# A minibinder against an HPr family phosphocarrier protein

The target was an HPr family protein from Eubacteriales, one of the small bacterial proteins that relay phosphoryl groups. Its site was mainly helical, with exposed methionine and isoleucine side chains bordered by polar and basic residues.

Target sequence: MKRSFIIKNELGLHARPISKWLAVFKESDALVNVFKGDKKFNGKSMISLMQTAAKKDDEITVEIIGDSEDILIEELSLLIEDGFGE

Starting minibinder, 92 residues: GVDRLIERASEERLRRIVAAGIDIFVKYSDEVPEEIKEAFYRLVERYVRLTRENPEEYRRIARDFIRALLRLIRGHPRMRREFIREIRRIAA

Computed backbone of the complex, before any changes:
């Protein structure tokens, strides 16, 4: 399952938002890919997510492959759309 | 101990050690106080910024991060043992 998001929070994907992102997948064996521009990143790696350098108004595409991908993408969507509570 | 291994490790091995340390911290993060988690966030952000801005200093920056992380997790023996085991596995 694949969906695009616009980053809402001013500081984008820094360590605190990424910690919340990783918690969505804590109990899941799903594969999570993140695309920004031509680059592919590991959506279950803090370093890789920080390397996206995604900031406010940047578009990212998230791909979740595995059990409960529809539930997981919705949980992640709520977090991103809320600007990770920032 | 592991300080000598970290000192001698190649850039490639240091990248693997850093990644392992971060993964281990995230694995146990619910078991540490909030102030420890916030210090960890600052360490990771500093590491990412400094290695991007100073690529020729990578080995020094990575060693400093690994040492700081080992100090930060002193109060969590299981996490610390797991990280030390990974340092030895990767750098040996």

All structures and outcomes here were computed, and none was measured in an experiment. Each step made one replacement in the best design so far, the incumbent, and was compared with it.

## Binder helix 3

The first step, V44I, gave what was probably a worse binder. Valine lay against target M46 and M50, and isoleucine kept the same partners. The contacts did not explain the loss, though the extra carbon may have crowded a snug fit.

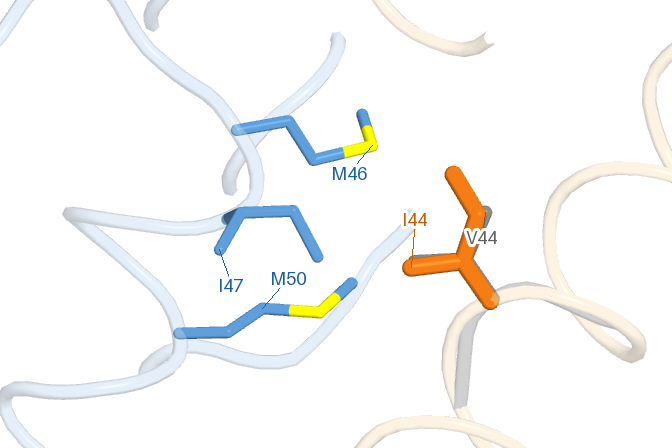
V44I beside target M46, I47 and M50, with the old side chain gray, the new one orange and target residues blue. Only one of the repeated predictions is pictured each time, with dashes for its possible hydrogen bonds; only those that persist from model to model count as bonds in the text.

The model suggested that F40Y greatly hindered recognition of the target. Phenylalanine had rested on target M46, whereas the tyrosine variant could not be placed with confidence. The added hydroxyl may have lacked room or a polar partner in these greasy surroundings.

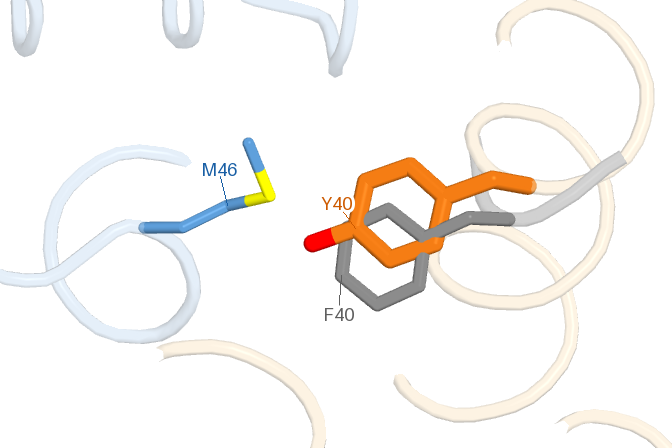
F40Y beside target M46.

Y41W, one position along, strongly disfavored binding in the prediction. Tyrosine had covered target A15, R16 and S19 and hydrogen-bonded to S19. Tryptophan gave no reliable bound arrangement, perhaps because it is bulkier and cannot put a polar group where the hydroxyl sat.

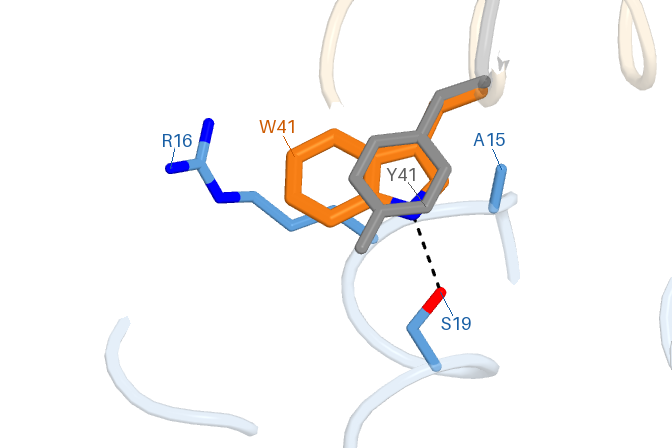
Y41W with target A15, R16 and S19.

With E45L, predicted binding weakened sharply. Glutamate had hydrogen-bonded to the backbone of target A15 while lying against A15 and M50. Leucine cannot make that bond, and the model was no longer sure how the two proteins met.

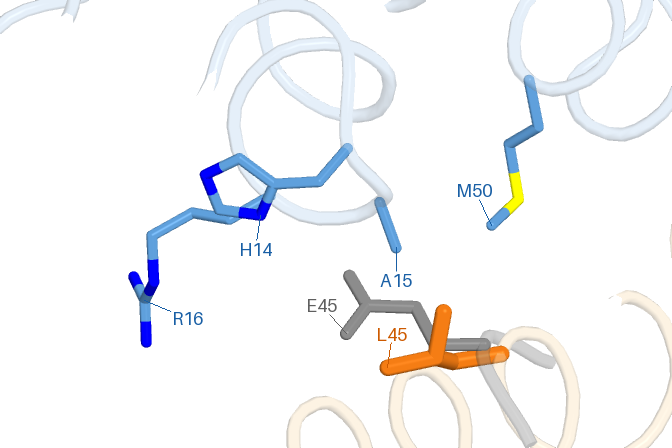
E45L with target H14, A15, R16 and M50.

E45Y was probably a far worse binder too. Tyrosine only grazed target M50 and made no bond to A15, and binder E34 lost its salt bridge to target R16. Both results suggested that this spot needed a well-placed hydrogen-bond acceptor more than hydrophobic surface.

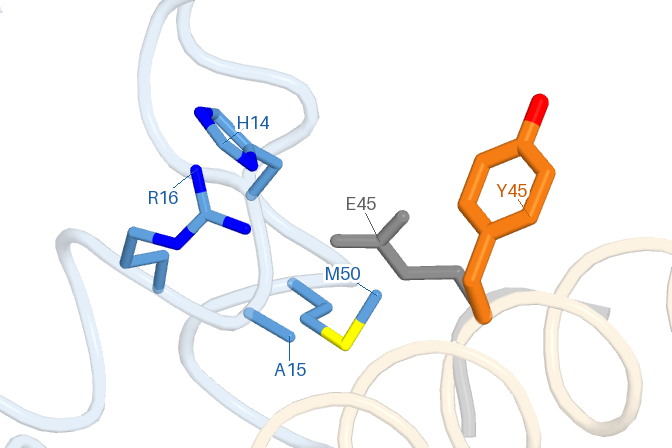
E45Y with target H14, A15, R16 and M50.

## Binder helix 1 and the edge at target R16

The model suggested that V2L did not affect recognition. Neither side chain at this helix 1 position kept in contact with the target, and the starting design remained the incumbent.

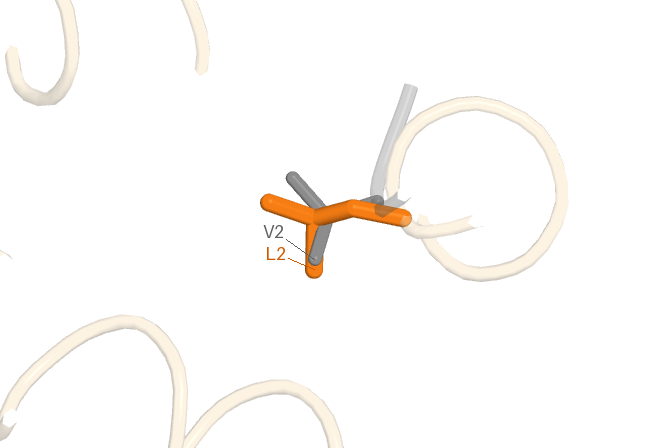
V2L, with no target residue near enough to draw.

E38D, in helix 3, had a neutral influence on predicted binding and was not kept. The shorter aspartate still formed the salt bridge to target R16, whose long, flexible side chain could presumably meet either acid.

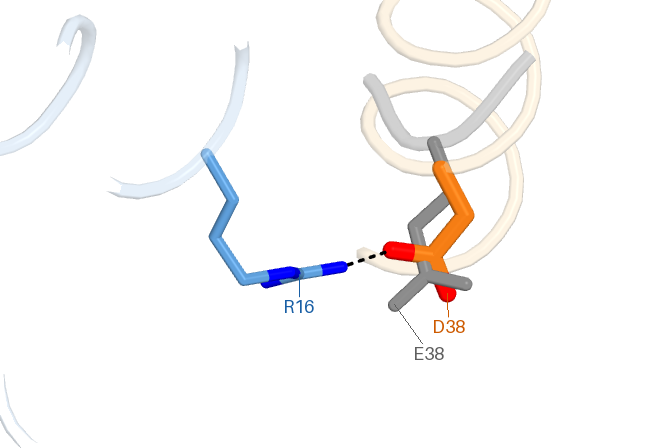
E38D opposite target R16.

## Binder helix 2 facing target M46

With V26L, predicted binding improved. Valine had only brushed target L22 and M46, while leucine reached far enough to settle against M46, plausibly filling a gap between nonpolar surfaces. This variant became the incumbent.

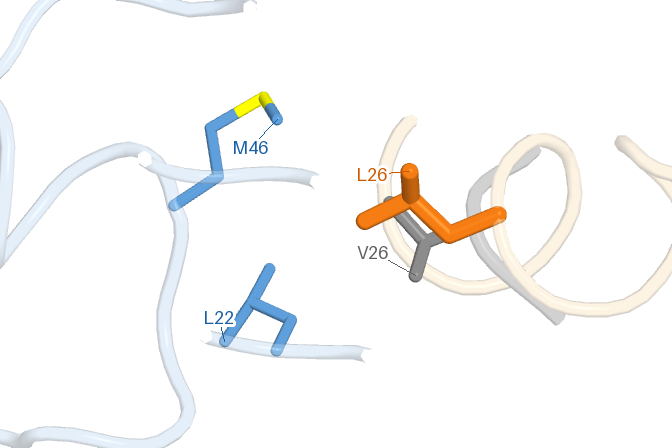
V26L with target L22 and M46.

The next step, I22V, gave what was probably a better binder again. Isoleucine had touched target M46 and I47, and valine kept only I47. Binder Y41 gained contact with M46 as F40 lost it, and the salt bridges from E34 and E38 to target R16 disappeared. These contacts did not account for the gain, although a smaller side chain may have let the helices seat differently. The incumbent now carried V26L and I22V.

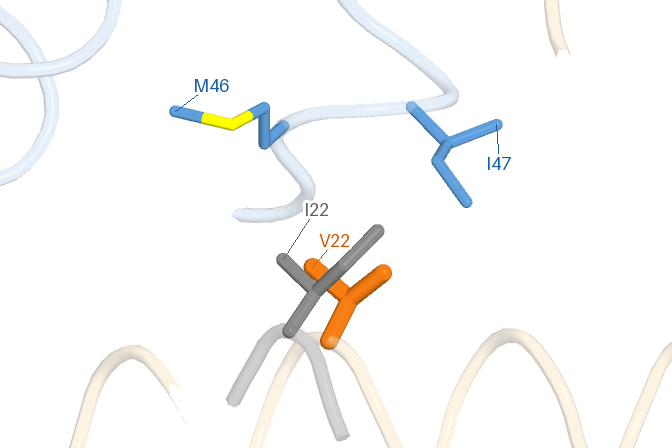
I22V with target M46 and I47.

## Around target I47 and A15

The model suggested that Y47F, in helix 3, left recognition unchanged, so it was not adopted. Either ring lay against target I47, implying that the hydroxyl was dispensable. Both salt bridges to target R16 returned and binder Y41 gained contact with R16, without an overall benefit.

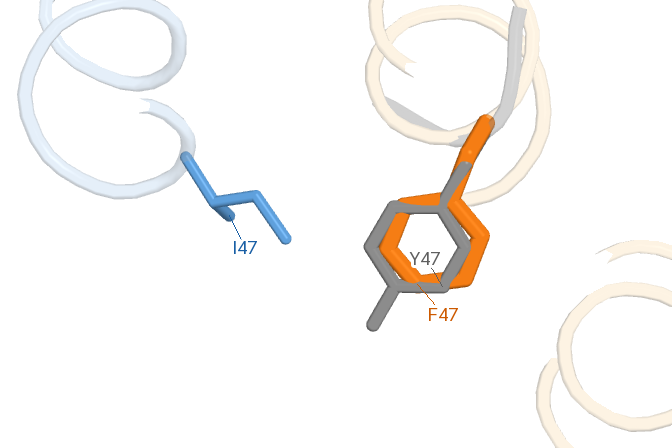
Y47F against target I47.

V18T, in helix 2, was also predicted to be neutral and was set aside. Valine and the similarly shaped but polar threonine both just skimmed target I47, so little burial seemed to be at stake. Elsewhere, binder V22 and F40 took over from Y41 on target M46, and the E38 salt bridge returned.

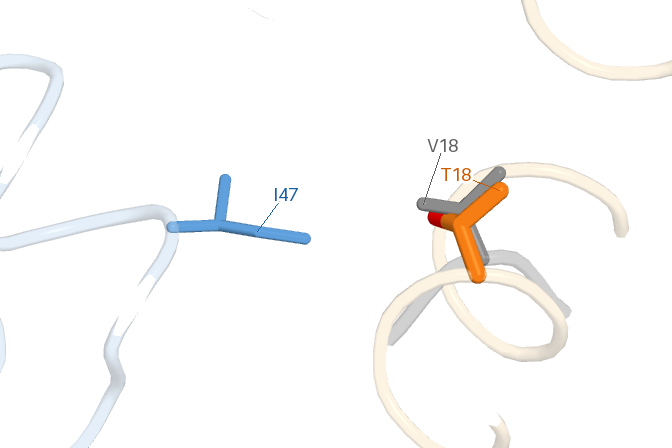
V18T near target I47.

With E45Q, predicted binding weakened. Glutamine kept the hydrogen bond to the target A15 backbone and the packing on A15 and M50, leaving charge as the main difference. A15 sat at the start of a helix, where exposed backbone NH groups generally favor an anion, so a neutral amide was probably a poorer partner.

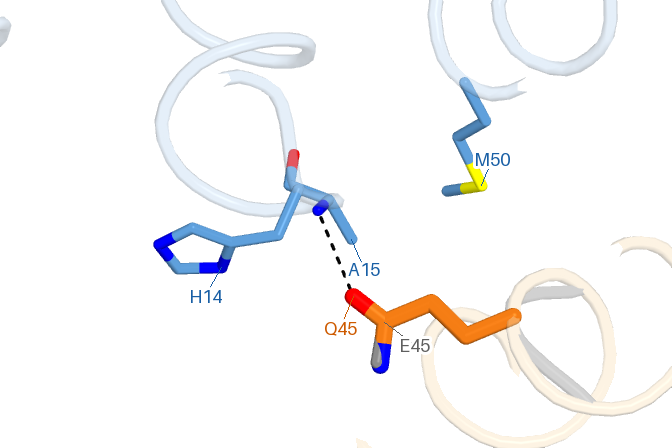
E45Q with target H14, A15 and M50.

Y47W was probably a much worse binder. Tryptophan still lay on target I47, binder V22 replaced Y41 on target M46, and both R16 salt bridges returned. Nothing in those contacts explained so large a drop, but the double ring may have fitted poorly where tyrosine and phenylalanine were accommodated.

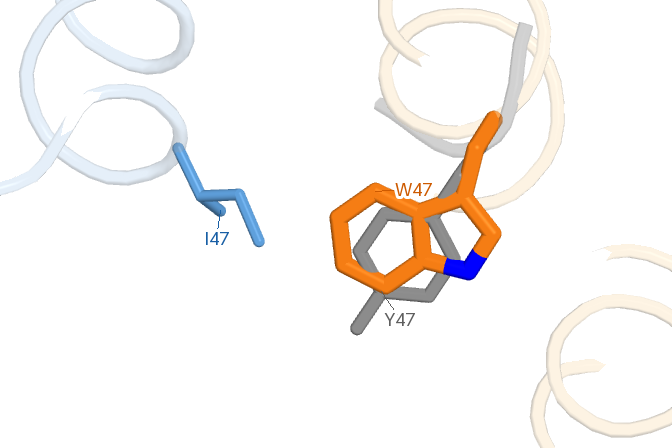
Y47W against target I47.

## The side near target M50

The model suggested that R52I, farther along helix 3, did not affect recognition. Arginine had only marginal contact with target M50 and A53, and isoleucine had no lasting contact with the target. The E38 salt bridge reappeared.

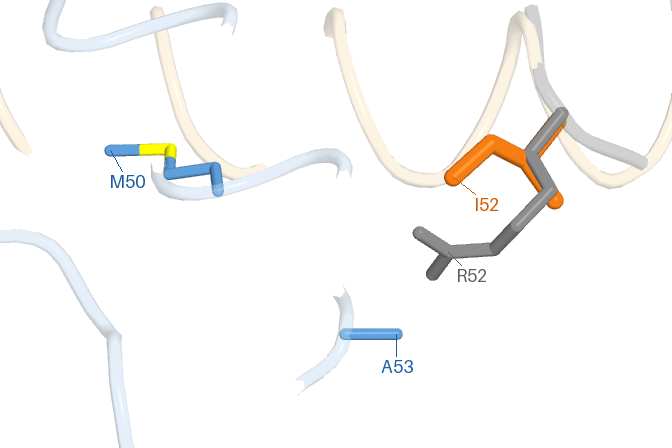
R52I near target M50 and A53.

R52D likewise had a neutral influence on predicted binding. Aspartate also stayed clear of the target, and the E38 bridge again formed. Tolerance of even a charge reversal suggested that the position contributed little, and the incumbent kept its arginine.

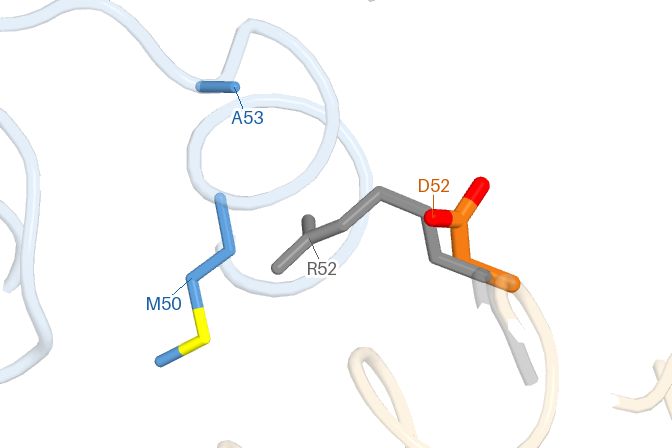
R52D near target M50 and A53.

With V48S, binding was expected to weaken. In helix 3, valine had spanned target I47 and M50, but the small, polar serine reached only M50 and probably left the hydrophobic patch less well covered. Binder V22 and F40 displaced Y41 on target M46 and the E38 bridge returned, without making up the loss.

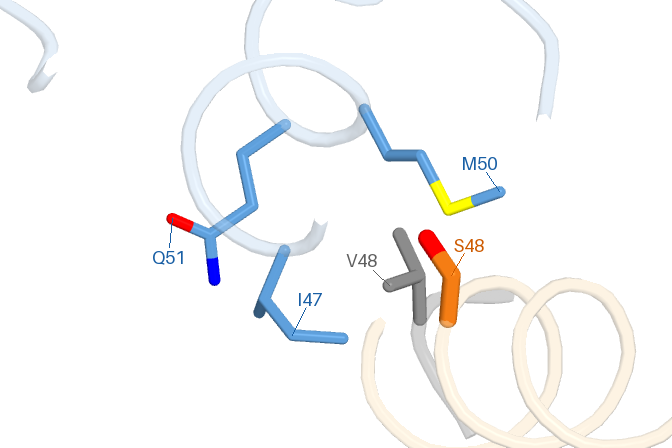
V48S with target I47, M50 and Q51.

## Target M46 and the A15 backbone

L26F, in helix 2, gave what was probably a worse binder. Phenylalanine added target L22 to leucine's contact with M46, while binder Y41 gained packing on target S19 and the E38 bridge formed. The extra contact did not help, perhaps because the rigid ring overfilled a space that suited leucine.

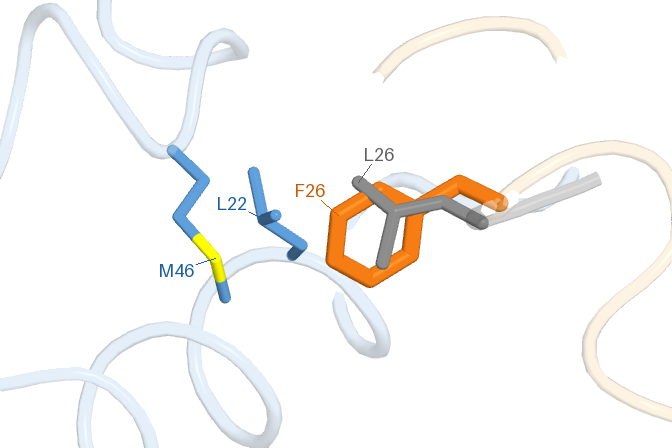
L26F with target L22 and M46.

The model suggested that E45D enhanced recognition. Aspartate kept the hydrogen bond to the target A15 backbone but gave up glutamate's packing on A15 and M50. Binder V22 and F40 took Y41's place on target M46 and the E38 bridge returned, but the same shifts had accompanied neutral and unfavorable steps. More likely, the shorter acid held its charge at the start of the target helix with less flexibility to lose. That reading also fitted the poorer results with uncharged leucine, tyrosine and glutamine. E45D joined the incumbent.

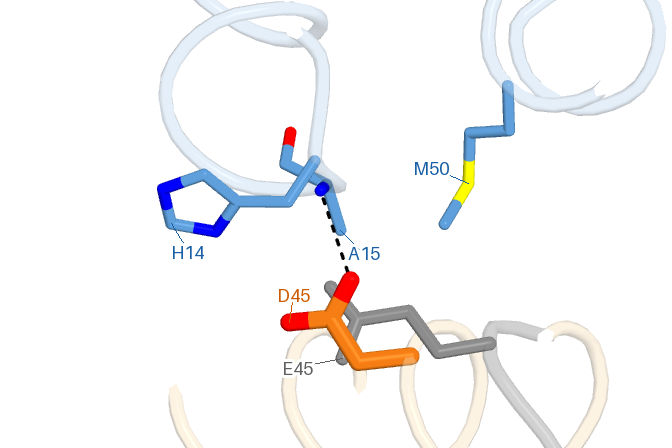
E45D with target H14, A15 and M50.

D23E, in helix 2, had a neutral influence on predicted binding and was not carried forward. Aspartate had made no consistent contact, and the longer glutamate only just reached target K44, S45 and M46, apparently too loosely to matter.

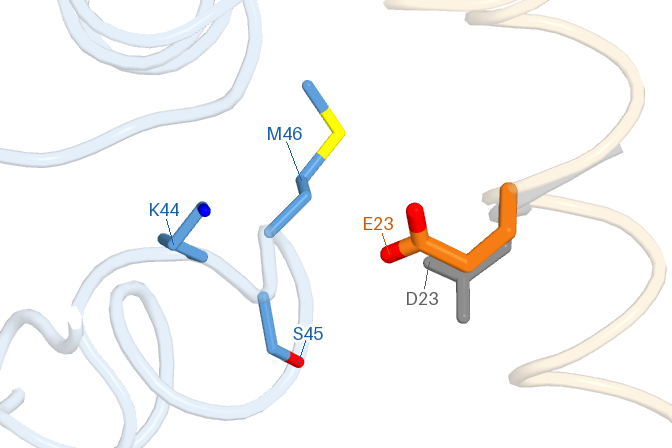
D23E near target K44, S45 and M46.

## The whole interface

The best design combined I22V, V26L and E45D. It was predicted to bind far better than the starting design, and its interface was modelled with confidence.

Final sequence: GVDRLIERASEERLRRIVAAGVDIFLKYSDEVPEEIKEAFYRLVDRYVRLTRENPEEYRRIARDFIRALLRLIRGHPRMRREFIREIRRIAA

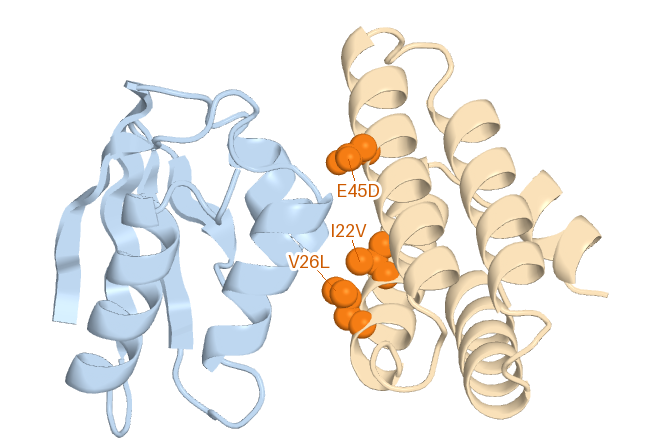
The final complex, with the target pale blue, the binder pale orange and the side chains that differ from the start as orange spheres.

## What the target wants from a binder

The predictions favored close-fitting hydrophobic cover for target M46, I47 and M50, supplied by binder V22, L26, F40, V44, Y47 and V48. Valine was preferred to isoleucine at 22 and 44, and to serine at 48. Leucine outdid both valine and phenylalanine at 26. Position 40 favored phenylalanine over tyrosine, whereas 47 accepted either.

On the polar side, the predictions favored an acid at binder position 45, ideally aspartate, bonded to the target A15 backbone, and tyrosine at 41, bonded to target S19. Binder D30 paired with target K26 but was never varied. Either acid served at 38, and the salt bridges to target R16 came and went without tracking the outcome. Binder positions 2, 18, 23 and 52 tolerated the replacements tried, although R52 hydrogen-bonded to the target M50 backbone in the final model.

The changes to avoid, as predicted, were removing the charge at 45, shrinking 48 to a polar residue, and adding bulk to already packed positions, above all tyrosine at 40 and tryptophan at 41 or 47.